Target, bacterial 5-hydroxyisourate hydrolase: MISIKKILLSLASLPIILSAAEYQLSTHILDISKGGNAKNVKVELYKLENNNQWTKIDEKYTGENGRITDFLPYTNTQNTVSGVYKLKFYTKDYFDKENTKSFYPYIEVGFEASKDQKHYHVPLTLSPFGYSTYRGS

Starting nanobody, numbered sequentially along the chain: QVQLVESGGGLVQPGGSLRLSCAASGSDLIYAAMGWYRQAPGEQRESVASMDFNGLTAYADSVKGRFTISRDNAKNTVALQMNSLKPEDTAVYYCHAFYDSSRYDAEYWGQGTQVTVSS

The two are predicted to dock like this:
Amino acid sequence: MISIKKILLSLASLPIILSAAEYQLSTHILDISKGGNAKNVKVELYKLENNNQWTKIDEKYTGENGRITDFLPYTNTQNTVSGVYKLKFYTKDYFDKENTKSFYPYIEVGFEASKDQKHYHVPLTLSPFGYSTYRGS
Amino acid sequence: QVQLVESGGGLVQPGGSLRLSCAASGSDLIYAAMGWYRQAPGEQRESVASMDFNGLTAYADSVKGRFTISRDNAKNTVALQMNSLKPEDTAVYYCHAFYDSSRYDAEYWGQGTQVTVSS
């Protein structure tokens, strides 16, 4: 069954804005070994500083839907926070809770954000001994 | 709208082989994580094999070395080659497509195809 959030059609001419524009970065973890969302996974966000050191700037847990949608709040509603970032996914802890042997103690995905893009989606597909990532939409 | 249609199920003797196929219409599978699930009577549906759009695969322990998932993006199909079949593999097999976006998932299921392994 496909679950679809209903949009109130009585106000169909009103733009759906603001909430999506308040955050620049989202992620999602799909555990393909179980065919489901990876819930309650710790994900840290780092920014690369001018001295080539990583500074942790946020830490959140995936929800019941396997998502984090509130990374990188805008400095204002129109601008992307530019820079080089990485997400660190604590996937070993997740598989340990599932009593599943796995290979990676964590997975890091680096990416570059520029101010000419409104939003980035950096998802992870995950199995105990492999992963892949892509730039999502 | 996305539709998934399975084929290739049937009755087979233990040790035999079957190849299931899933054809998609209404969207390109190249952007989906694809999976095969099965459900025996009285059991919960379980993941059997999956493949993401980059070719990363996962298999249930009970089928490793016997089952192989593959996709053909040009034909918009995903297949499950099932070898060395056992009575315990008897189930309805479902094709599943999962499309990710920044805000929510879109999931689609086929109608299922019966696989029966019996002497």

All structures and outcomes here are computed predictions, not measurements, and real binding may differ.

## Design 1: A58D, D100S

Binder Ala58, in CDR2, rests against target Ile32 and Ser33. Asp100, in CDR3, hydrogen-bonds to target His28, His121 and Tyr134 and forms a salt bridge with Arg67. The variant is predicted to bind about as well as the starting sequence, which remains the parent. Asp58 adds contact with target Ser127, while Ser100 hydrogen-bonds to His28 and Arg67, perhaps partly replacing the lost charge pair.

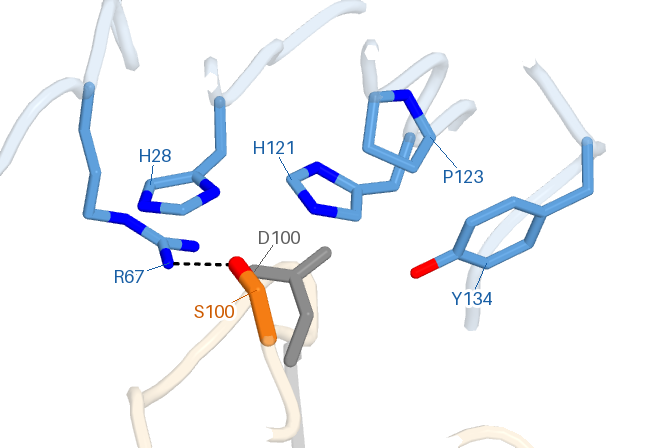
D100S with target His28, Arg67 and His121; close-ups show the old side chain gray, the new one orange and target residues blue. Only one of the repeated predictions is pictured each time, with dashes for its possible hydrogen bonds; the discussion ignores those that don't recur across predictions.

## Design 2: D52Q, S101L

Binder Asp52, in CDR2, hydrogen-bonds to target Thr125 and Ser132, and the Ser101 backbone to target Arg67 and His121. In the model, this design falls far short of the parent sequence and is dropped. No reliable complex emerges. Glutamine may be too long for the hydroxyl pair, though leucine could also contribute.

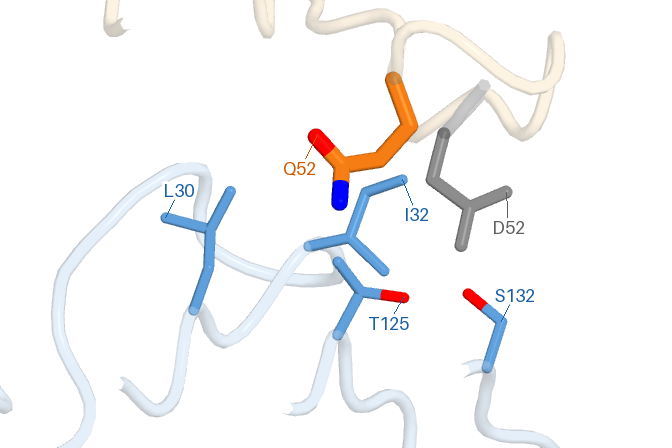
D52Q with target Thr125 and Ser132.

## Design 3: Y108F

Binder Tyr108, at the end of CDR3, makes no lasting target contact. Y108F is neutral for predicted binding and is not kept. Phenylalanine also stays off the interface, so the hydroxyl appears dispensable. The salt bridge from binder Asp105 to target Arg67 disappears without evident cost.

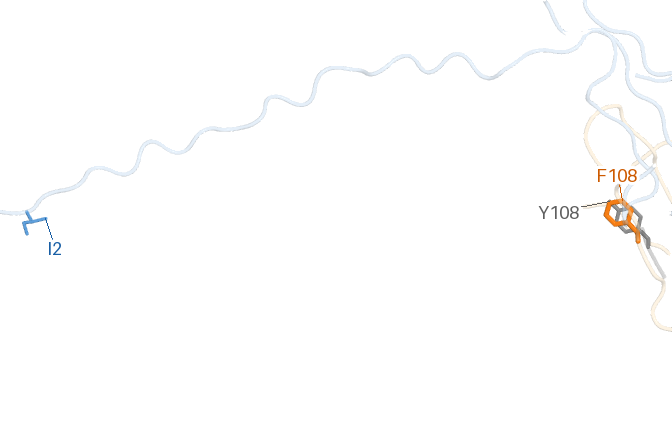
Y108F with target Ile2.

## Design 4: D52W, F98H, E107Y

Binder Asp52 bonds to target Thr125 and Ser132, Phe98 lies against target His28 and Leu30, and Glu107 has no consistent partner. Against the parent sequence, this design likely loses heavily on binding and is discarded. Its placement on the target is uncertain. Tryptophan may crowd a small polar site, and histidine may suit Leu30 poorly.

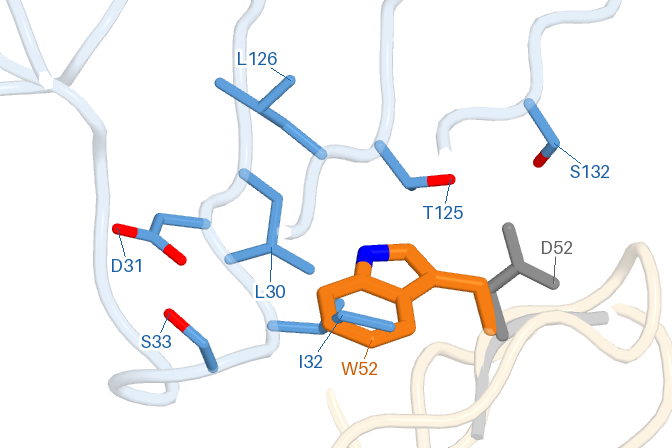
D52W, overlaid on the parent's pose, with target Ile32, Thr125 and Ser132.

## Design 5: F53L

Binder Phe53, in CDR2, leans on target Tyr134. With F53L, the nanobody is expected to bind more tightly, and this becomes the parent sequence. Leucine keeps the contact, while binder Asp105 loses its bonds to target Asn37 and Arg67. The contacts do not explain the gain, but an aromatic ring seems unnecessary here.

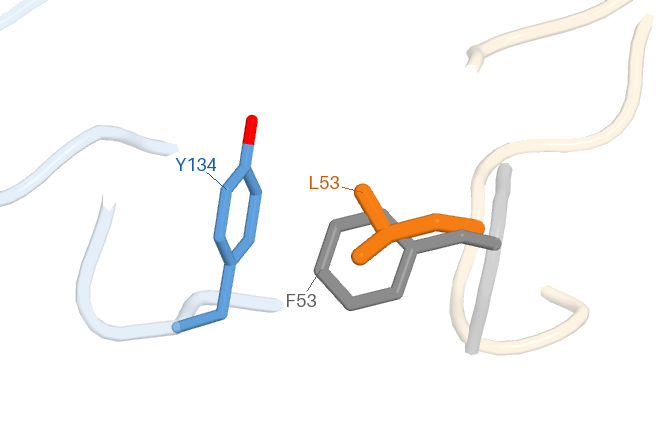
F53L with target Tyr134.

## Design 6: A33F, N54L

Binder Ala33, in CDR1, grazes target Leu30. Asn54, in CDR2, hydrogen-bonds to target Ser132 and the Thr133 backbone. The variant is a weaker predicted binder than the parent sequence and is set aside. Phe33 covers target Leu30 and Ile32, and Leu54 meets Ser132 and Tyr134. In this combination, the added packing may not repay the lost hydrogen bonds and the lost contact between binder Tyr37 and target Gly35.

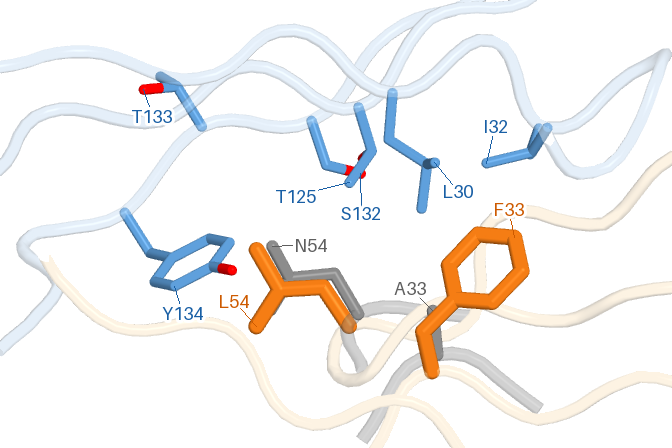
N54L and A33F with target Leu30, Ile32, Ser132 and Tyr134.

## Design 7: N54L, S102A, Y104D

Binder Asn54 bonds to target Ser132 and Thr133. In CDR3, Ser102 engages target Ser26, His121 and Ser137, and the Tyr104 backbone bonds to target Arg67. The design is computed to perform like the parent sequence, which stays. Leu54 packs against Ser132 and Tyr134, Ala102 retains His121 and a backbone bond to Ser137, and Asp104 still holds Arg67. Main-chain bonds can survive side-chain changes, which may explain the tolerance.

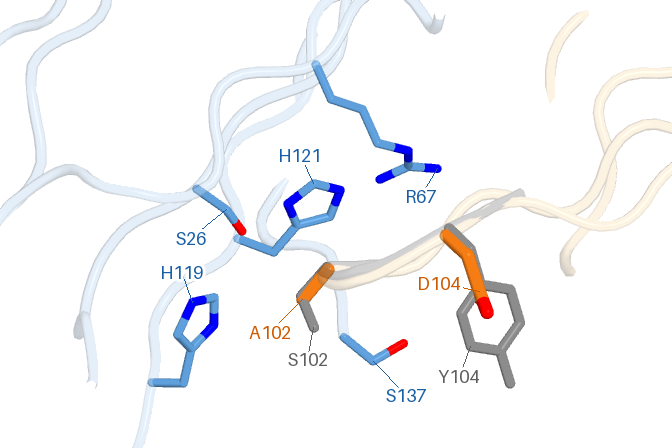
S102A and Y104D with target Arg67, His121 and Ser137.

## Design 8: S50G, D100S, D105F

Binder Ser50, in CDR2, hydrogen-bonds to the target Ile32 backbone. Asp100 engages target His28, His121 and Arg67, and Asp105 skims Asn37 and Arg67. The set is a large downgrade to predicted binding and is rejected. Gly50 loses its hydrogen bond, Ser100 keeps only His28, and Phe105 makes little contact. Removing both acids near Arg67 may cost more than removing one, as in design 1.

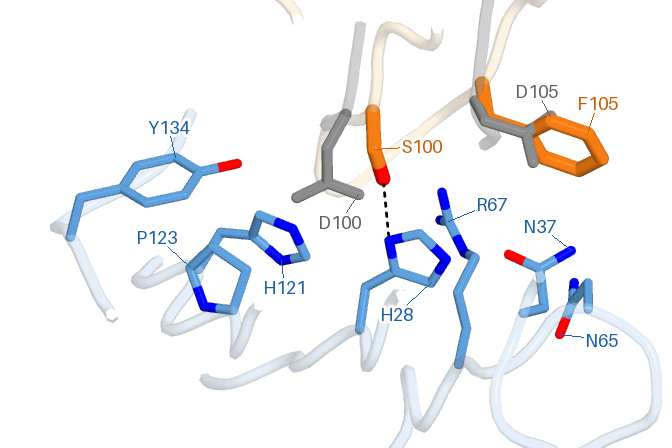
D100S and D105F with target His28, Asn37, Arg67 and His121.

## Design 9: D100R, Y104D

Binder Asp100 pairs with target Arg67 and bonds to His28 and His121, while the Tyr104 backbone also holds Arg67. This design likely loses to the parent sequence on binding and is not kept. Asp104 preserves the backbone bond, and Arg100 reaches target His28, Leu30, Leu124 and Thr125. These contacts apparently cannot offset the lost His121 bond and the charge reversal near Arg67.

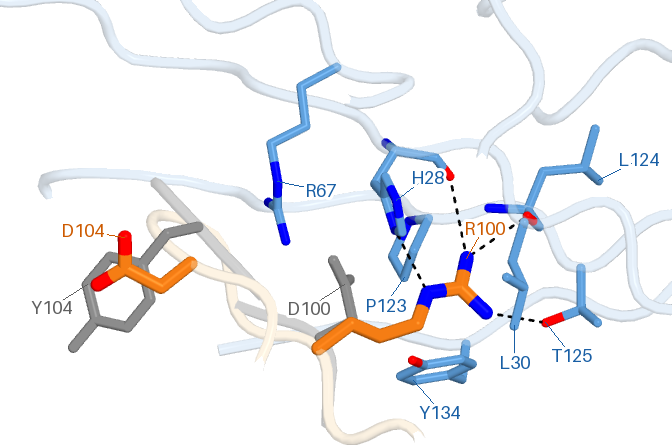
D100R and Y104D with target His28, Leu30, Arg67 and Thr125.

## Design 10: D52N, S101A, D105S

Binder Asp52 bonds to target Thr125 and Ser132, the Ser101 backbone holds target Arg67 and His121, and Asp105 brushes Asn37 and Arg67. The variant is expected to bind far less tightly than the parent sequence and is dropped. The model cannot dock it convincingly. Asparagine nearly matches aspartate in size, so the carboxylate itself may matter, although position 52 never changes alone.

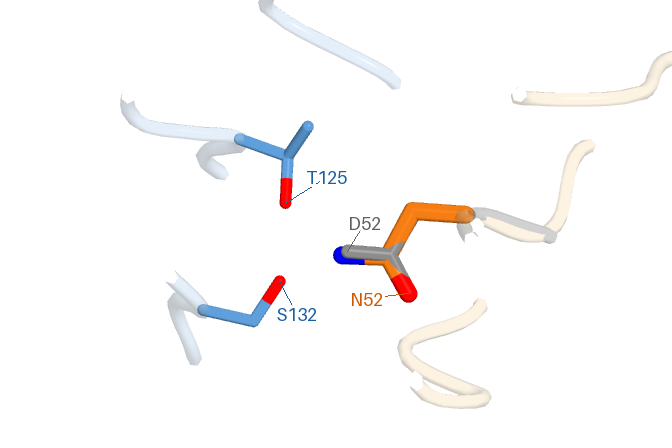
D52N, overlaid on the parent's pose, with target Thr125 and Ser132.

## Design 11: A32V, N54L, Y104D

Binder Ala32, in CDR1, has no regular partner, Asn54 bonds to target Ser132 and Thr133, and the Tyr104 backbone bonds to target Arg67. The variant is a stronger predicted binder and becomes the parent sequence. Val32 reaches target Tyr134, Leu54 rests on Ser132, and Asp104 only grazes Arg67. The new valine contact plausibly helps, since design 7 shares the other two substitutions and ties, but that design also carries S102A.

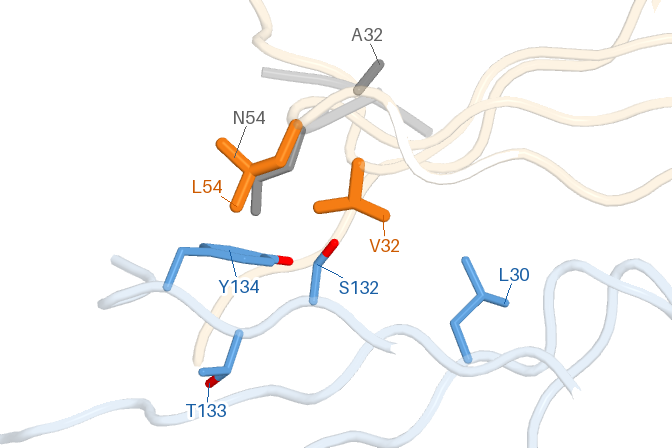
N54L and A32V with target Leu30, Ser132 and Tyr134.

## Design 12: D105E

Binder Asp105 lightly touches target His28, Asn37, Asn65 and Arg67. The modelled binding matches that of the parent sequence, so aspartate stays. Glutamate keeps the charge and the same faint contacts, suggesting that extra reach offers little here.

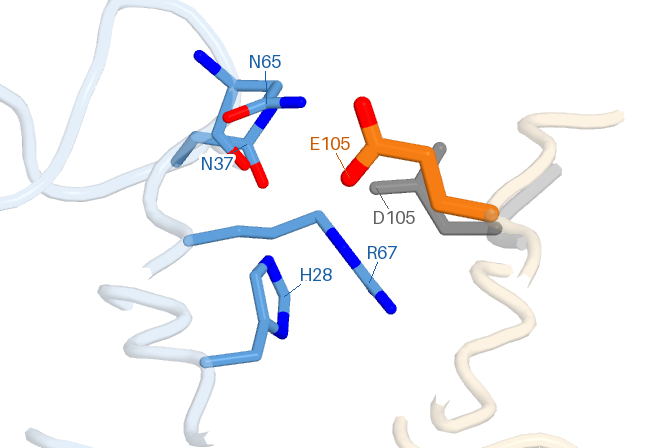
D105E with target His28, Asn37, Asn65 and Arg67.

## Design 13: V32L, T57S, S102T

Binder Val32 contacts target Tyr134, Thr57 in CDR2 skims target Ile32 and Ser127, and Ser102 engages target Arg67, His121 and Ser137. Together the substitutions are a major setback for predicted binding and are discarded. Leu32 adds target Leu30 and Thr125, Ser57 only brushes Ile32, and Thr102 shifts from His121 to His119. Crowding at 32 or 102 is possible, but the contacts do not account for so large a loss.

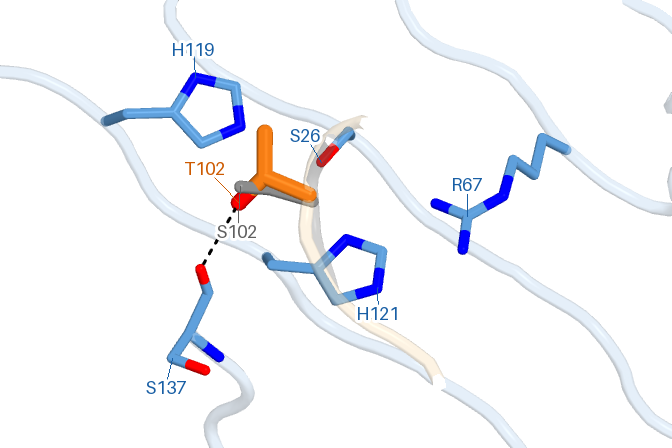
S102T with target Arg67, His119, His121 and Ser137.

## Design 14: L53P, S101Y, D104R

Binder Leu53 packs against target Tyr134, the Ser101 backbone bonds to target Arg67, and Asp104 sits at that arginine's edge. The design likely loses to the parent sequence by a wide margin on binding and is rejected. Pro53 leaves Tyr134, while Tyr101 and Arg104 bond to Arg67 through their backbones. Proline may distort CDR2, and Arg104 brings like charges together.

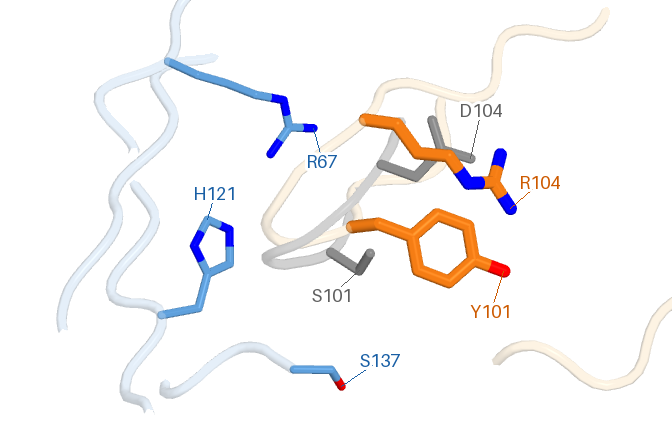
S101Y and D104R with target Arg67, His121 and Ser137.

## Design 15: D100E, S101N

Binder Asp100 engages target His28, His121 and Arg67, and the Ser101 backbone holds Arg67. The variant is expected to bind less tightly than the parent sequence and is not kept. Glu100 retains these bonds and adds packing against target Pro123 and Tyr134, and the Asn101 backbone adds His121. Binder Leu53 loses Tyr134, however, so the longer acid may disturb neighboring packing.

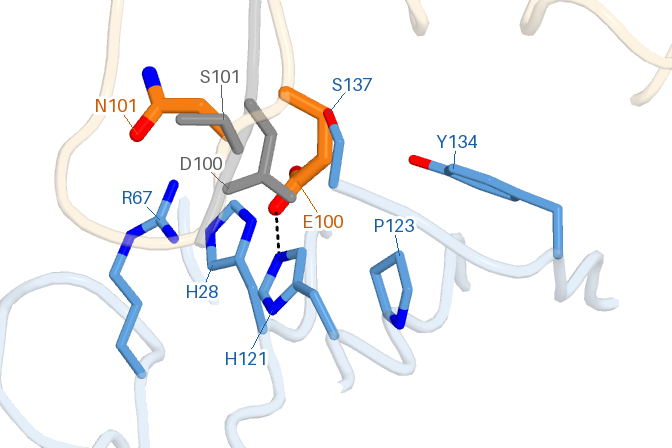
D100E and S101N with target His28, Arg67, His121 and Tyr134.

## Design 16: A33F, R103L

Binder Ala33 only skims target Leu30 and Ile32, and Arg103, in CDR3, grazes target Arg67. The variant is predicted to be the stronger binder and becomes the parent sequence. Phe33 packs against target Leu30, Ile32 and Gly35, and binder Ser50 regains its bond to the Ile32 backbone. Leu103 has no stable contact but may relieve repulsion from Arg67. A33F also appears in the weaker design 6, so any benefit may depend on the accompanying residues.

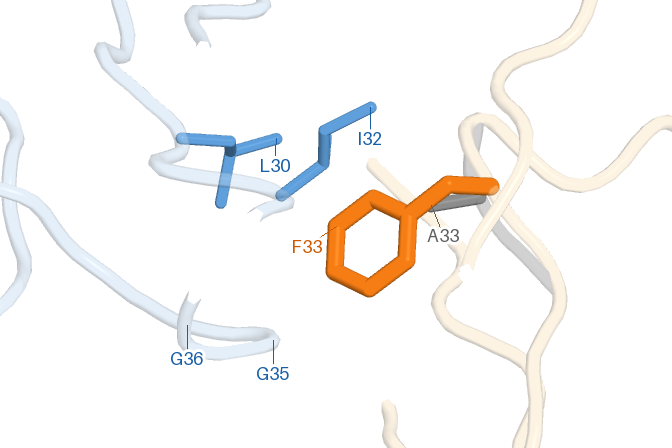
A33F with target Leu30, Ile32 and Gly35.

## Design 17: F33V, S50R, E107Q

Binder Phe33 covers target Leu30, Ile32 and Gly35, Ser50 bonds to the target Ile32 backbone, and Glu107 brushes Gly35. In the prediction, the design underperforms the parent sequence and is dropped. Val33 and Gln107 lose Gly35, while Arg50 reaches it and adds a bond to the target Ser33 backbone. Binder Val32, Tyr37 and Leu56 also lose contacts, suggesting that the redistributed bulk fits less well.

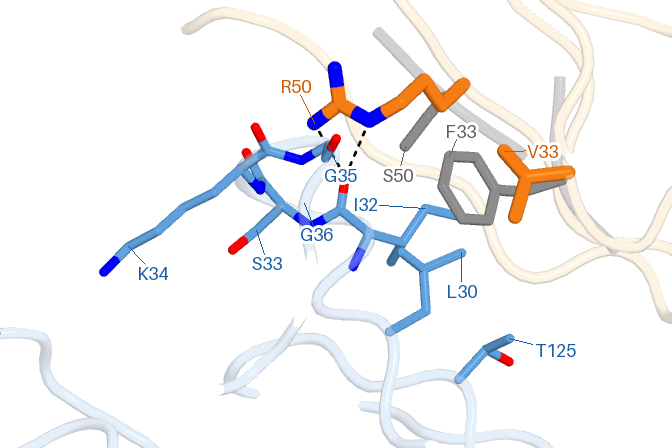
F33V and S50R with target Leu30, Ile32, Ser33 and Gly35.

## Design 18: S50P

Binder Ser50 hydrogen-bonds to the target Ile32 backbone. S50P leaves predicted binding about the same and is not adopted. Proline packs against Ile32 instead, and binder Phe33 and Asp52 gain contacts, which may balance the lost bond.

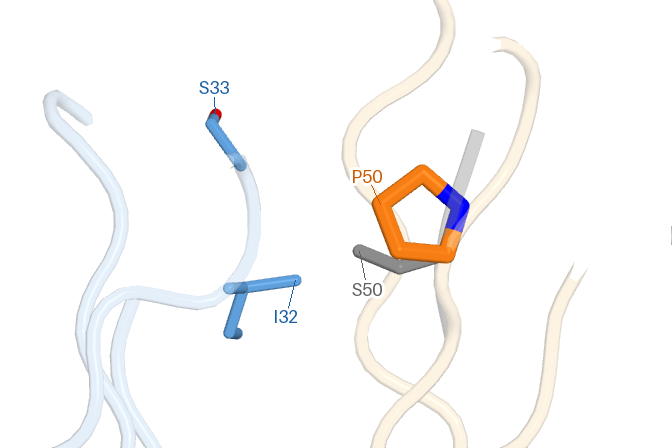
S50P with target Ile32 and Ser33.

## Final sequence and target preferences

Design 16 is the best overall, with a confidently modelled interface and far better predicted binding than the start. It carries A32V, A33F, F53L, N54L, R103L and Y104D.

Final sequence: QVQLVESGGGLVQPGGSLRLSCAASGSDLIYVFMGWYRQAPGEQRESVASMDLLGLTAYADSVKGRFTISRDNAKNTVALQMNSLKPEDTAVYYCHAFYDSSLDDAEYWGQGTQVTVSS

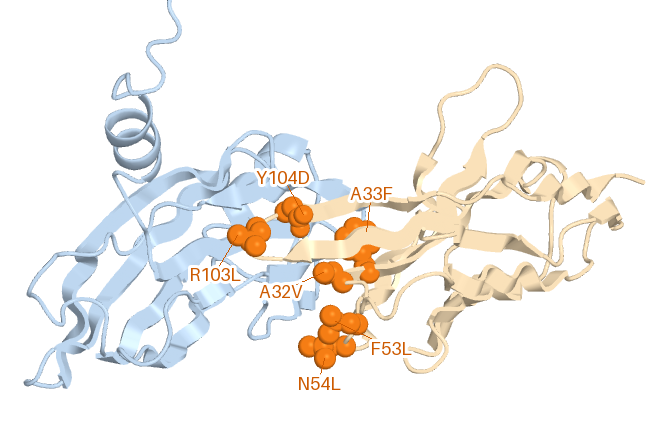
The final complex, with the target pale blue, the binder pale orange and side chains that differ from the start as orange spheres.

The predictions favor hydrophobic cover over target Leu30 and Ile32, supplied by binder Val32, Phe33, Leu56 and Phe98, with Leu53 against target Tyr134. Binder position 50 accepts serine or proline beside Ile32. Target Thr125 and Ser132 appear to want aspartate at binder position 52, since every design replacing it lacks a reliable complex, although each has other changes too.

Around target His28, Arg67 and His121, the predictions favor an acidic CDR3, with Asp100, either acid at 105, and backbone hydrogen bonds from Ser101, Ser102 and Asp104. They argue against adding positive charge near Arg67, removing both acids at 100 and 105, or placing proline at 53, though this evidence comes from combined substitutions. Larger side chains that simply touch more of the target do not reliably improve predicted binding.